The starting design is a 64-residue helical minibinder that rests against the strands and loops of a bacterial target, the biotin carboxyl carrier protein of acetyl-CoA carboxylase. Every structure and outcome here is a model's prediction, and none has been measured.

Target sequence: MSAERADGLVAIEAAVTSVFYRRPSPGDPPFVEEGSQVNEDSVVCLLEIMKCFRSVPAAVKGKVVKIVAQNENYVKKGDVLMLIRPEK

Starting binder: QFSERERKLMELMVEELRELIKEHGENEEKLREFFEESAGEAFYKFLKEEGNKRLENIYKKVMA

Helix 1 makes most of the contact. Binder L9 lies in the middle, against target T17, S18, I49 and Y74, with binder L12 and M13 close by. On one flank, binder F2, E6 and M10 gather around target M50. On the other, binder K8 leans on target Y74, while binder R5 hydrogen-bonds with that tyrosine and the target's E72 backbone. Binder E16 hydrogen-bonds to target T17, and binder E15 and E37 form salt bridges with target K76 and K77, respectively. All mutations below are in the binder.

## Mutant 1: L12M, S38N, A39Q

Once L12M, S38N and A39Q are made, the binder is predicted to grip the target far more tightly than the starting design does. M12 keeps leucine's contacts with target T17 and Y74 and also reaches K76. Where alanine only grazed the surface, Q39 lies against target I49, M50 and C52. N38 stays peripheral.

Elsewhere, binder E6 and E37 gain salt bridges to target K51 and R54, and binder A42 meets target M50. Longer side chains plausibly fill the interface better, though no single mutation can take the credit. All three carry forward as the running best.

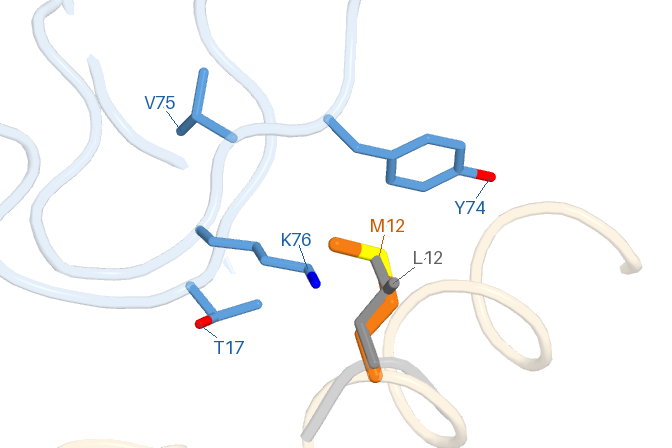
L12M, with the old side chain in gray, the new one in orange, and target T17, Y74, V75 and K76 in blue. These views use one predicted model apiece and draw its polar contacts as dashes; the text goes by what most predictions agree on, which may be fewer bonds.

## Mutant 2: M12R

Should M12R be adopted, the target is expected to be held far more weakly. Methionine sits among target T17, Y74 and K76, whereas the arginine mutant finds no reliable placement. A positive charge beside that lysine is a likely problem. M12 stays.

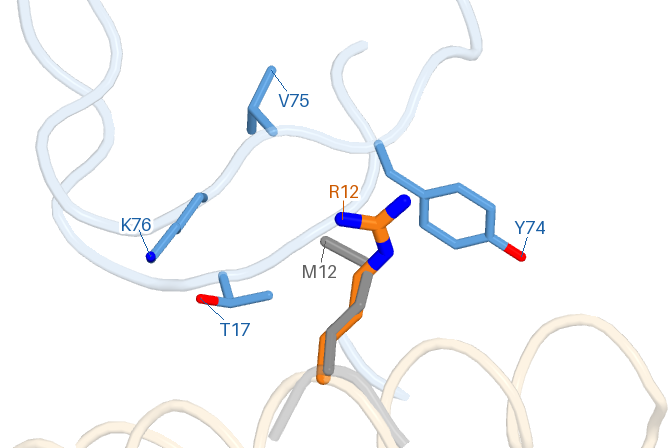
M12R beside target T17, Y74, V75 and K76.

## Mutant 3: E15S, Q39R, F43Y

A note on E15S, Q39R and F43Y: together they greatly weaken predicted affinity. R39 retains glutamine's contacts and adds a hydrogen bond to the target's M50 backbone. Position 15 has no lasting contact in either design, and Y43 loses phenylalanine's faint touch on target M50. These contacts do not explain so large a loss. The set is dropped.

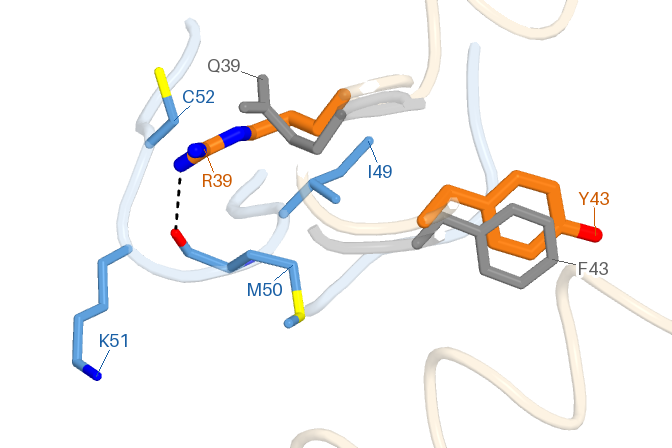
Q39R and F43Y with target I49, M50, K51 and C52.

## Mutant 4: R5A, M10I, E16K

Under R5A, M10I and E16K, computed affinity moves sharply downward. The binding geometry becomes uncertain, so only the old contacts offer clues. Alanine cannot make arginine's side-chain hydrogen bond to target E72, isoleucine reshapes a contact with target M50, and lysine reverses the charge beside target T17. Any could contribute, and none is kept.

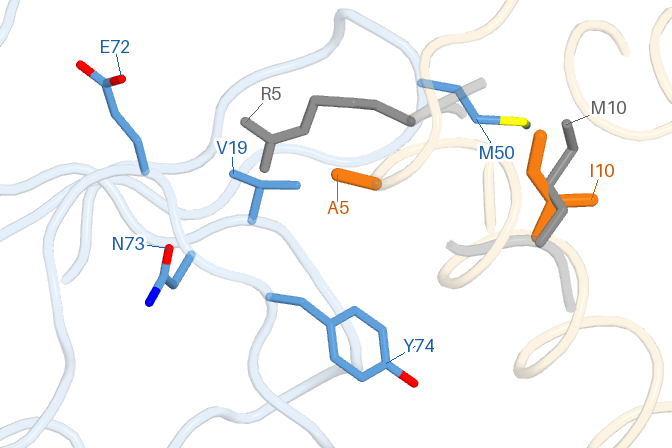
R5A and M10I with target V19, M50, E72, N73 and Y74.

## Mutant 5: K8F

Here's what K8F does to this binder: it lowers predicted affinity a great deal. Both lysine and phenylalanine lean on target Y74, so the contacts leave the loss unexplained. Setting one aromatic ring beside another is no guarantee of a gain, and K8 remains.

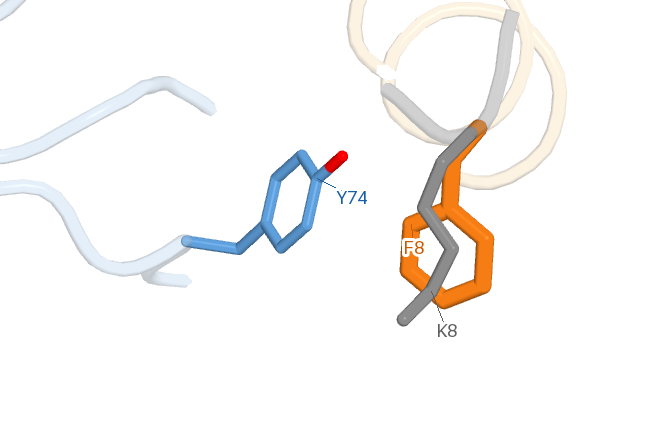
K8F next to target Y74.

## Mutant 6: A42Y

For A42Y, the model's verdict is detrimental. Tyrosine touches target M50 just as alanine does, and finds no new partner. Its bulk may be awkward to accommodate at this spot on helix 3. The running best keeps alanine.

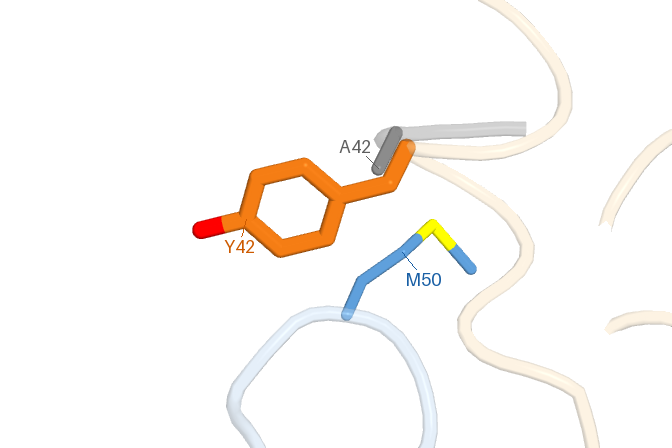
A42Y next to target M50.

## Mutant 7: E6W, M12D, M13I

Once E6W, M12D and M13I are made, the binder is predicted to grip far more loosely than the running best. No dependable complex emerges. Tryptophan cannot keep E6's salt bridge to target K51, aspartate puts a short, charged group where methionine lay against target Y74, and isoleucine alters a contact with target I49 and M50. Their effects cannot be separated here, and the set is discarded.

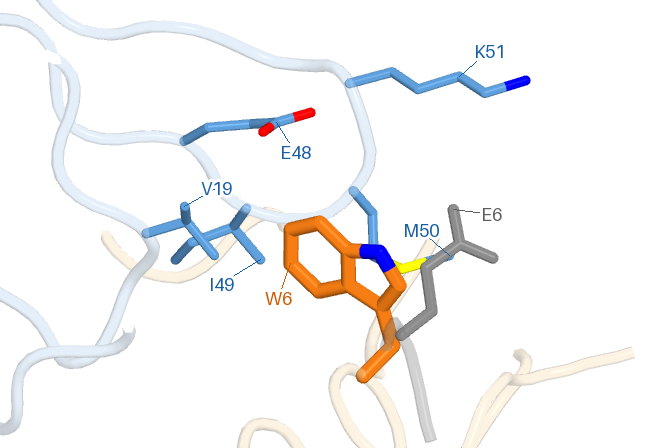
E6W with target V19, E48, I49, M50 and K51.

## Mutant 8: Q39W

Should Q39W be adopted, the modelled hold on the target becomes far weaker. Glutamine fits against target I49, M50 and C52, but with tryptophan the model cannot place the binder convincingly. The rigid double ring may be too large for this loop position. Q39 stays.

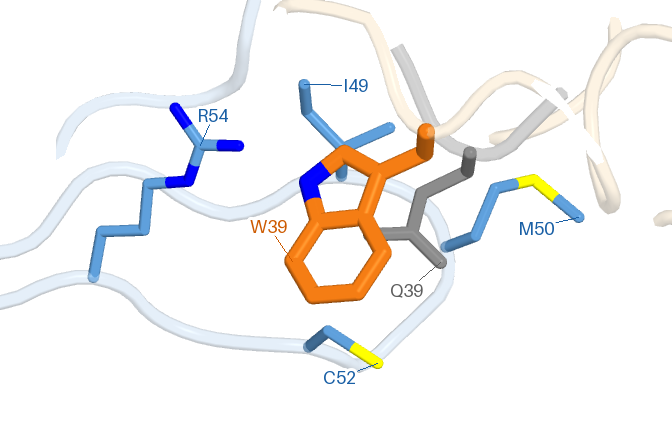
Q39W with target I49, M50, C52 and R54.

## Mutant 9: E6S, E16T, E37I

A note on E6S, E16T and E37I: the combination severely weakens predicted affinity. In the running best, these glutamates make polar contacts with target K51, T17 and R54, respectively. The mutant has no well-defined position, perhaps because it sheds so much negative charge opposite a basic surface. The glutamates are retained.

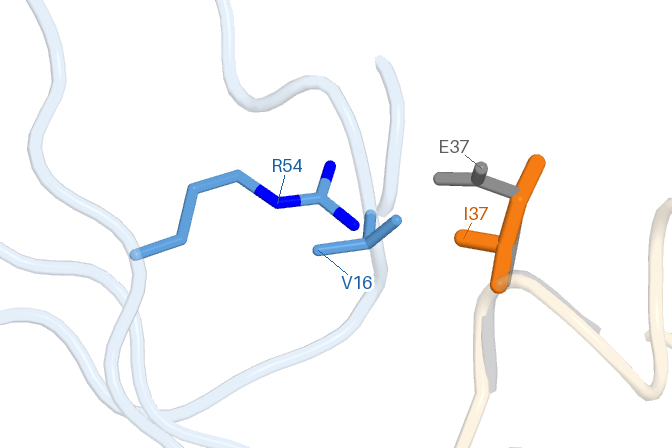
E37I, overlaid on the earlier design's pose, with target V16 and R54.

## Mutant 10: L9N, M12F

Under L9N and M12F, expected affinity falls steeply. Binder L9 and M12 both cover target T17 and Y74, and their replacements leave the docking unresolved. A polar asparagine probably suits the central position poorly, although the stiffer phenylalanine could also matter. Neither carries forward.

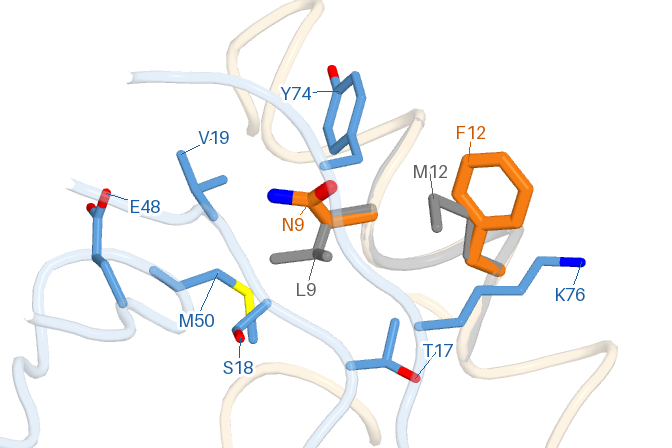
M12F and L9N, overlaid on the earlier design's pose, with target residues including T17, S18, Y74 and K76.

## Mutant 11: M13I, E16D

Here's what M13I and E16D do to this binder: they raise predicted affinity. Position 13 shifts from touching target I49 and M50 to touching T17 and I49. D16 preserves the hydrogen bond to target T17 and adds a salt bridge to target K76. Binder E15 also pairs with that lysine again, while binder Q39 loses touch with target M50.

Better charge pairing may explain the gain, as may the fit of the branched isoleucine. Both mutations join the running best. M13I was also part of mutant 7, which shows why a group's result cannot be assigned to each member.

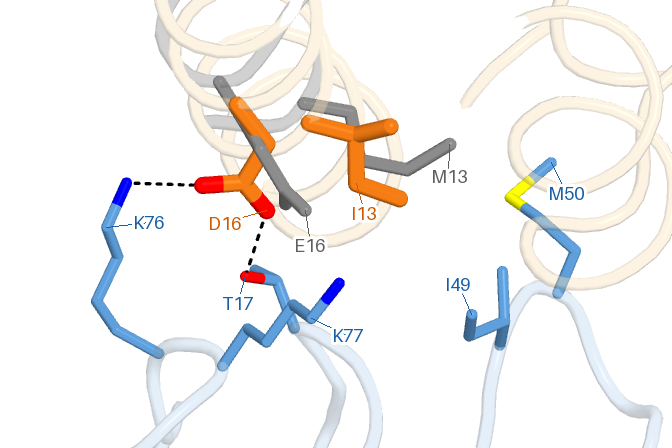
M13I and E16D with target T17, I49, M50, K76 and K77.

## Mutant 12: K8V, M12W

For K8V with M12W, the computed verdict is unfavorable. Valine still meets target Y74. Tryptophan keeps methionine's contacts, including a backbone hydrogen bond to target K76, and also reaches target V75. The contacts give no clear cause for the decline, and the pair is set aside.

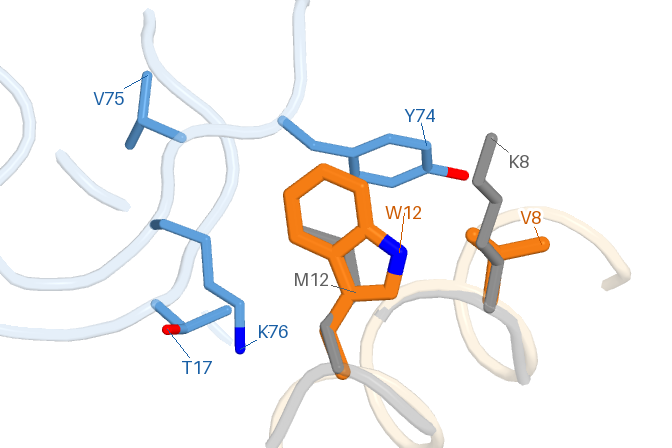
M12W and K8V with target T17, Y74, V75 and K76.

## Mutant 13: R5L, E6W, M12Q

Once R5L, E6W and M12Q are made, the predicted grip is far looser than that of the running best. The mutant's placement is too uncertain to read contacts from. Possible causes include losing arginine's hydrogen bond to target E72, crowding target M50, and putting a more polar side chain against target Y74. None is adopted.

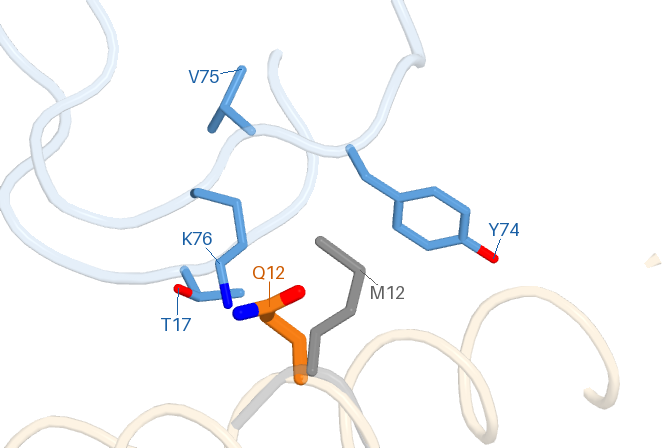
M12Q, overlaid on the earlier design's pose, with target T17, Y74, V75 and K76.

## Mutant 14: F43L

Should F43L be adopted, the target is predicted to be held more tightly. Neither residue makes a persistent contact with the target, so the benefit is presumably indirect, perhaps through how helix 3 settles against the rest of the binder. L43 enters the running best.

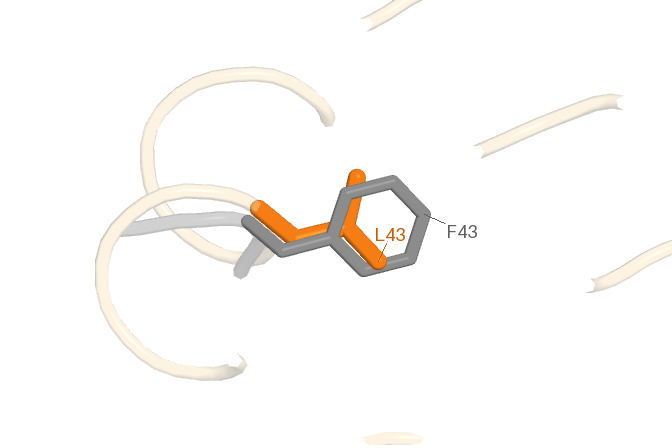
F43L, with no target residue near enough to be drawn.

## Mutant 15: I13W, E37V

Under I13W and E37V, modelled affinity drops a long way. No trustworthy arrangement is found. Tryptophan may overfill isoleucine's place against target T17 and I49, and valine cannot form E37's salt bridge to target R54. The running best is unchanged.

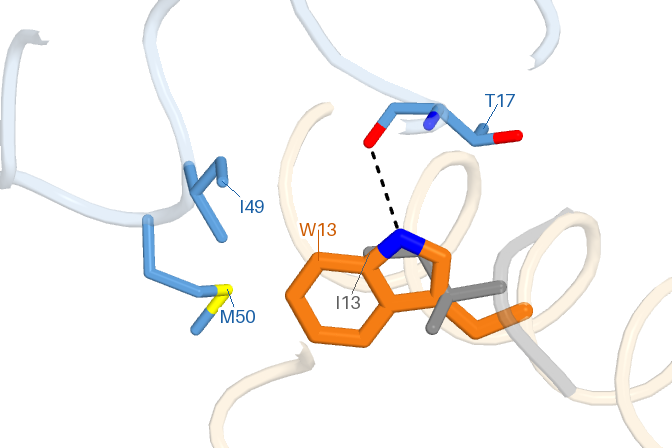
I13W with target T17, I49 and M50.

## Mutant 16: M10L

Here's what M10L does: it leaves predicted affinity about the same. Leucine takes over methionine's contact with target M50, suggesting that either hydrophobic side chain serves. Binder M12 loses its backbone hydrogen bond to target K76 at no evident net cost. The running best keeps M10.

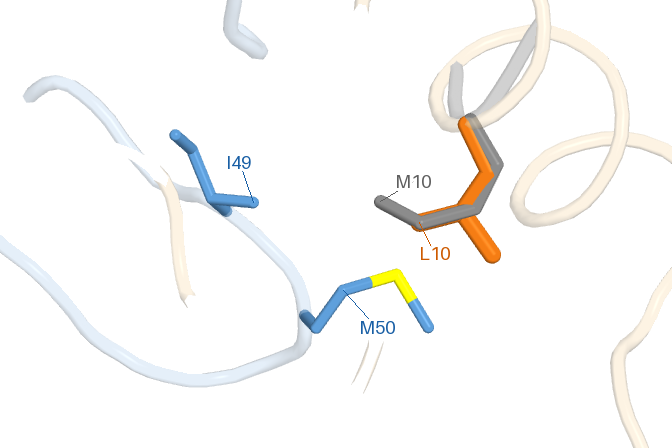
M10L with target I49 and M50.

## Mutant 17: E6D, L9G, E37D

For E6D, L9G and E37D, the predicted verdict is strongly detrimental. The model cannot settle on how this mutant sits. Glycine removes the central leucine side chain and may loosen helix 1, while the shorter acids may reach target M50 and R54 less well. These mutations are left behind.

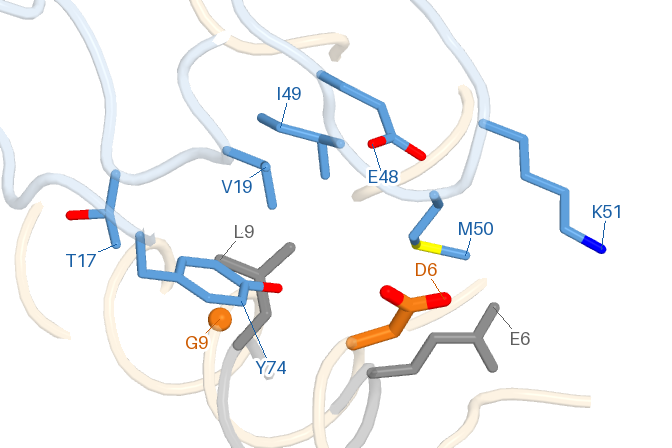
L9G and E6D with target residues including T17, I49, M50, K51 and Y74.

## What the target wants

The best design overall is mutant 14, which carries L12M, M13I, E16D, S38N, A39Q and F43L. It is predicted to bind far better than the start, with a confidently modelled interface.

Final binder: QFSERERKLMEMIVEDLRELIKEHGENEEKLREFFEENQGEALYKFLKEEGNKRLENIYKKVMA

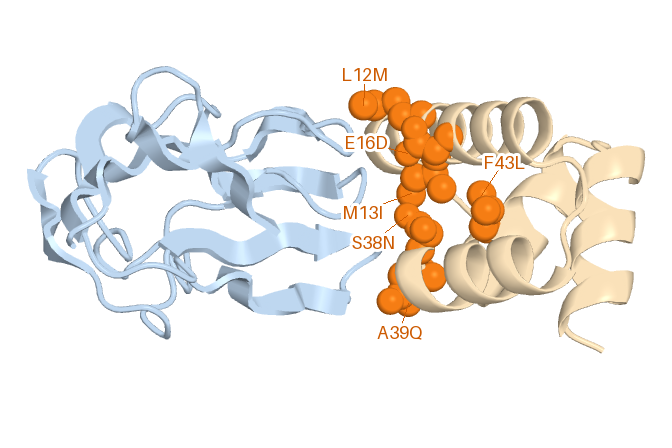
The final complex, with the target in pale blue, the binder in pale orange, and side chains that differ from the start as orange spheres.

The predictions favor a stripe of medium-sized hydrophobic side chains, binder L9, M12 and I13, laid across target T17, I49 and Y74. Beside target M50, they accept methionine or leucine at binder position 10 and prefer alanine to tyrosine at 42. Glutamine suits binder position 39, against target I49 and C52. Away from direct contact, leucine is preferred to phenylalanine at 43.

Around that core, they favor polar partners: binder E15 and D16 for target K76, binder E37 for target R54, and binder R5 for the target's E72 backbone, with binder K8 along target Y74. The case for R5 and the acids is less direct, as it is for L9 and I13, because those positions change only in combinations.

The clearest things to avoid are arginine at binder position 12 and the aromatic swaps K8F, Q39W and A42Y. Every mutant that introduces a new aromatic side chain fares worse in the predictions, even when it touches more of the target.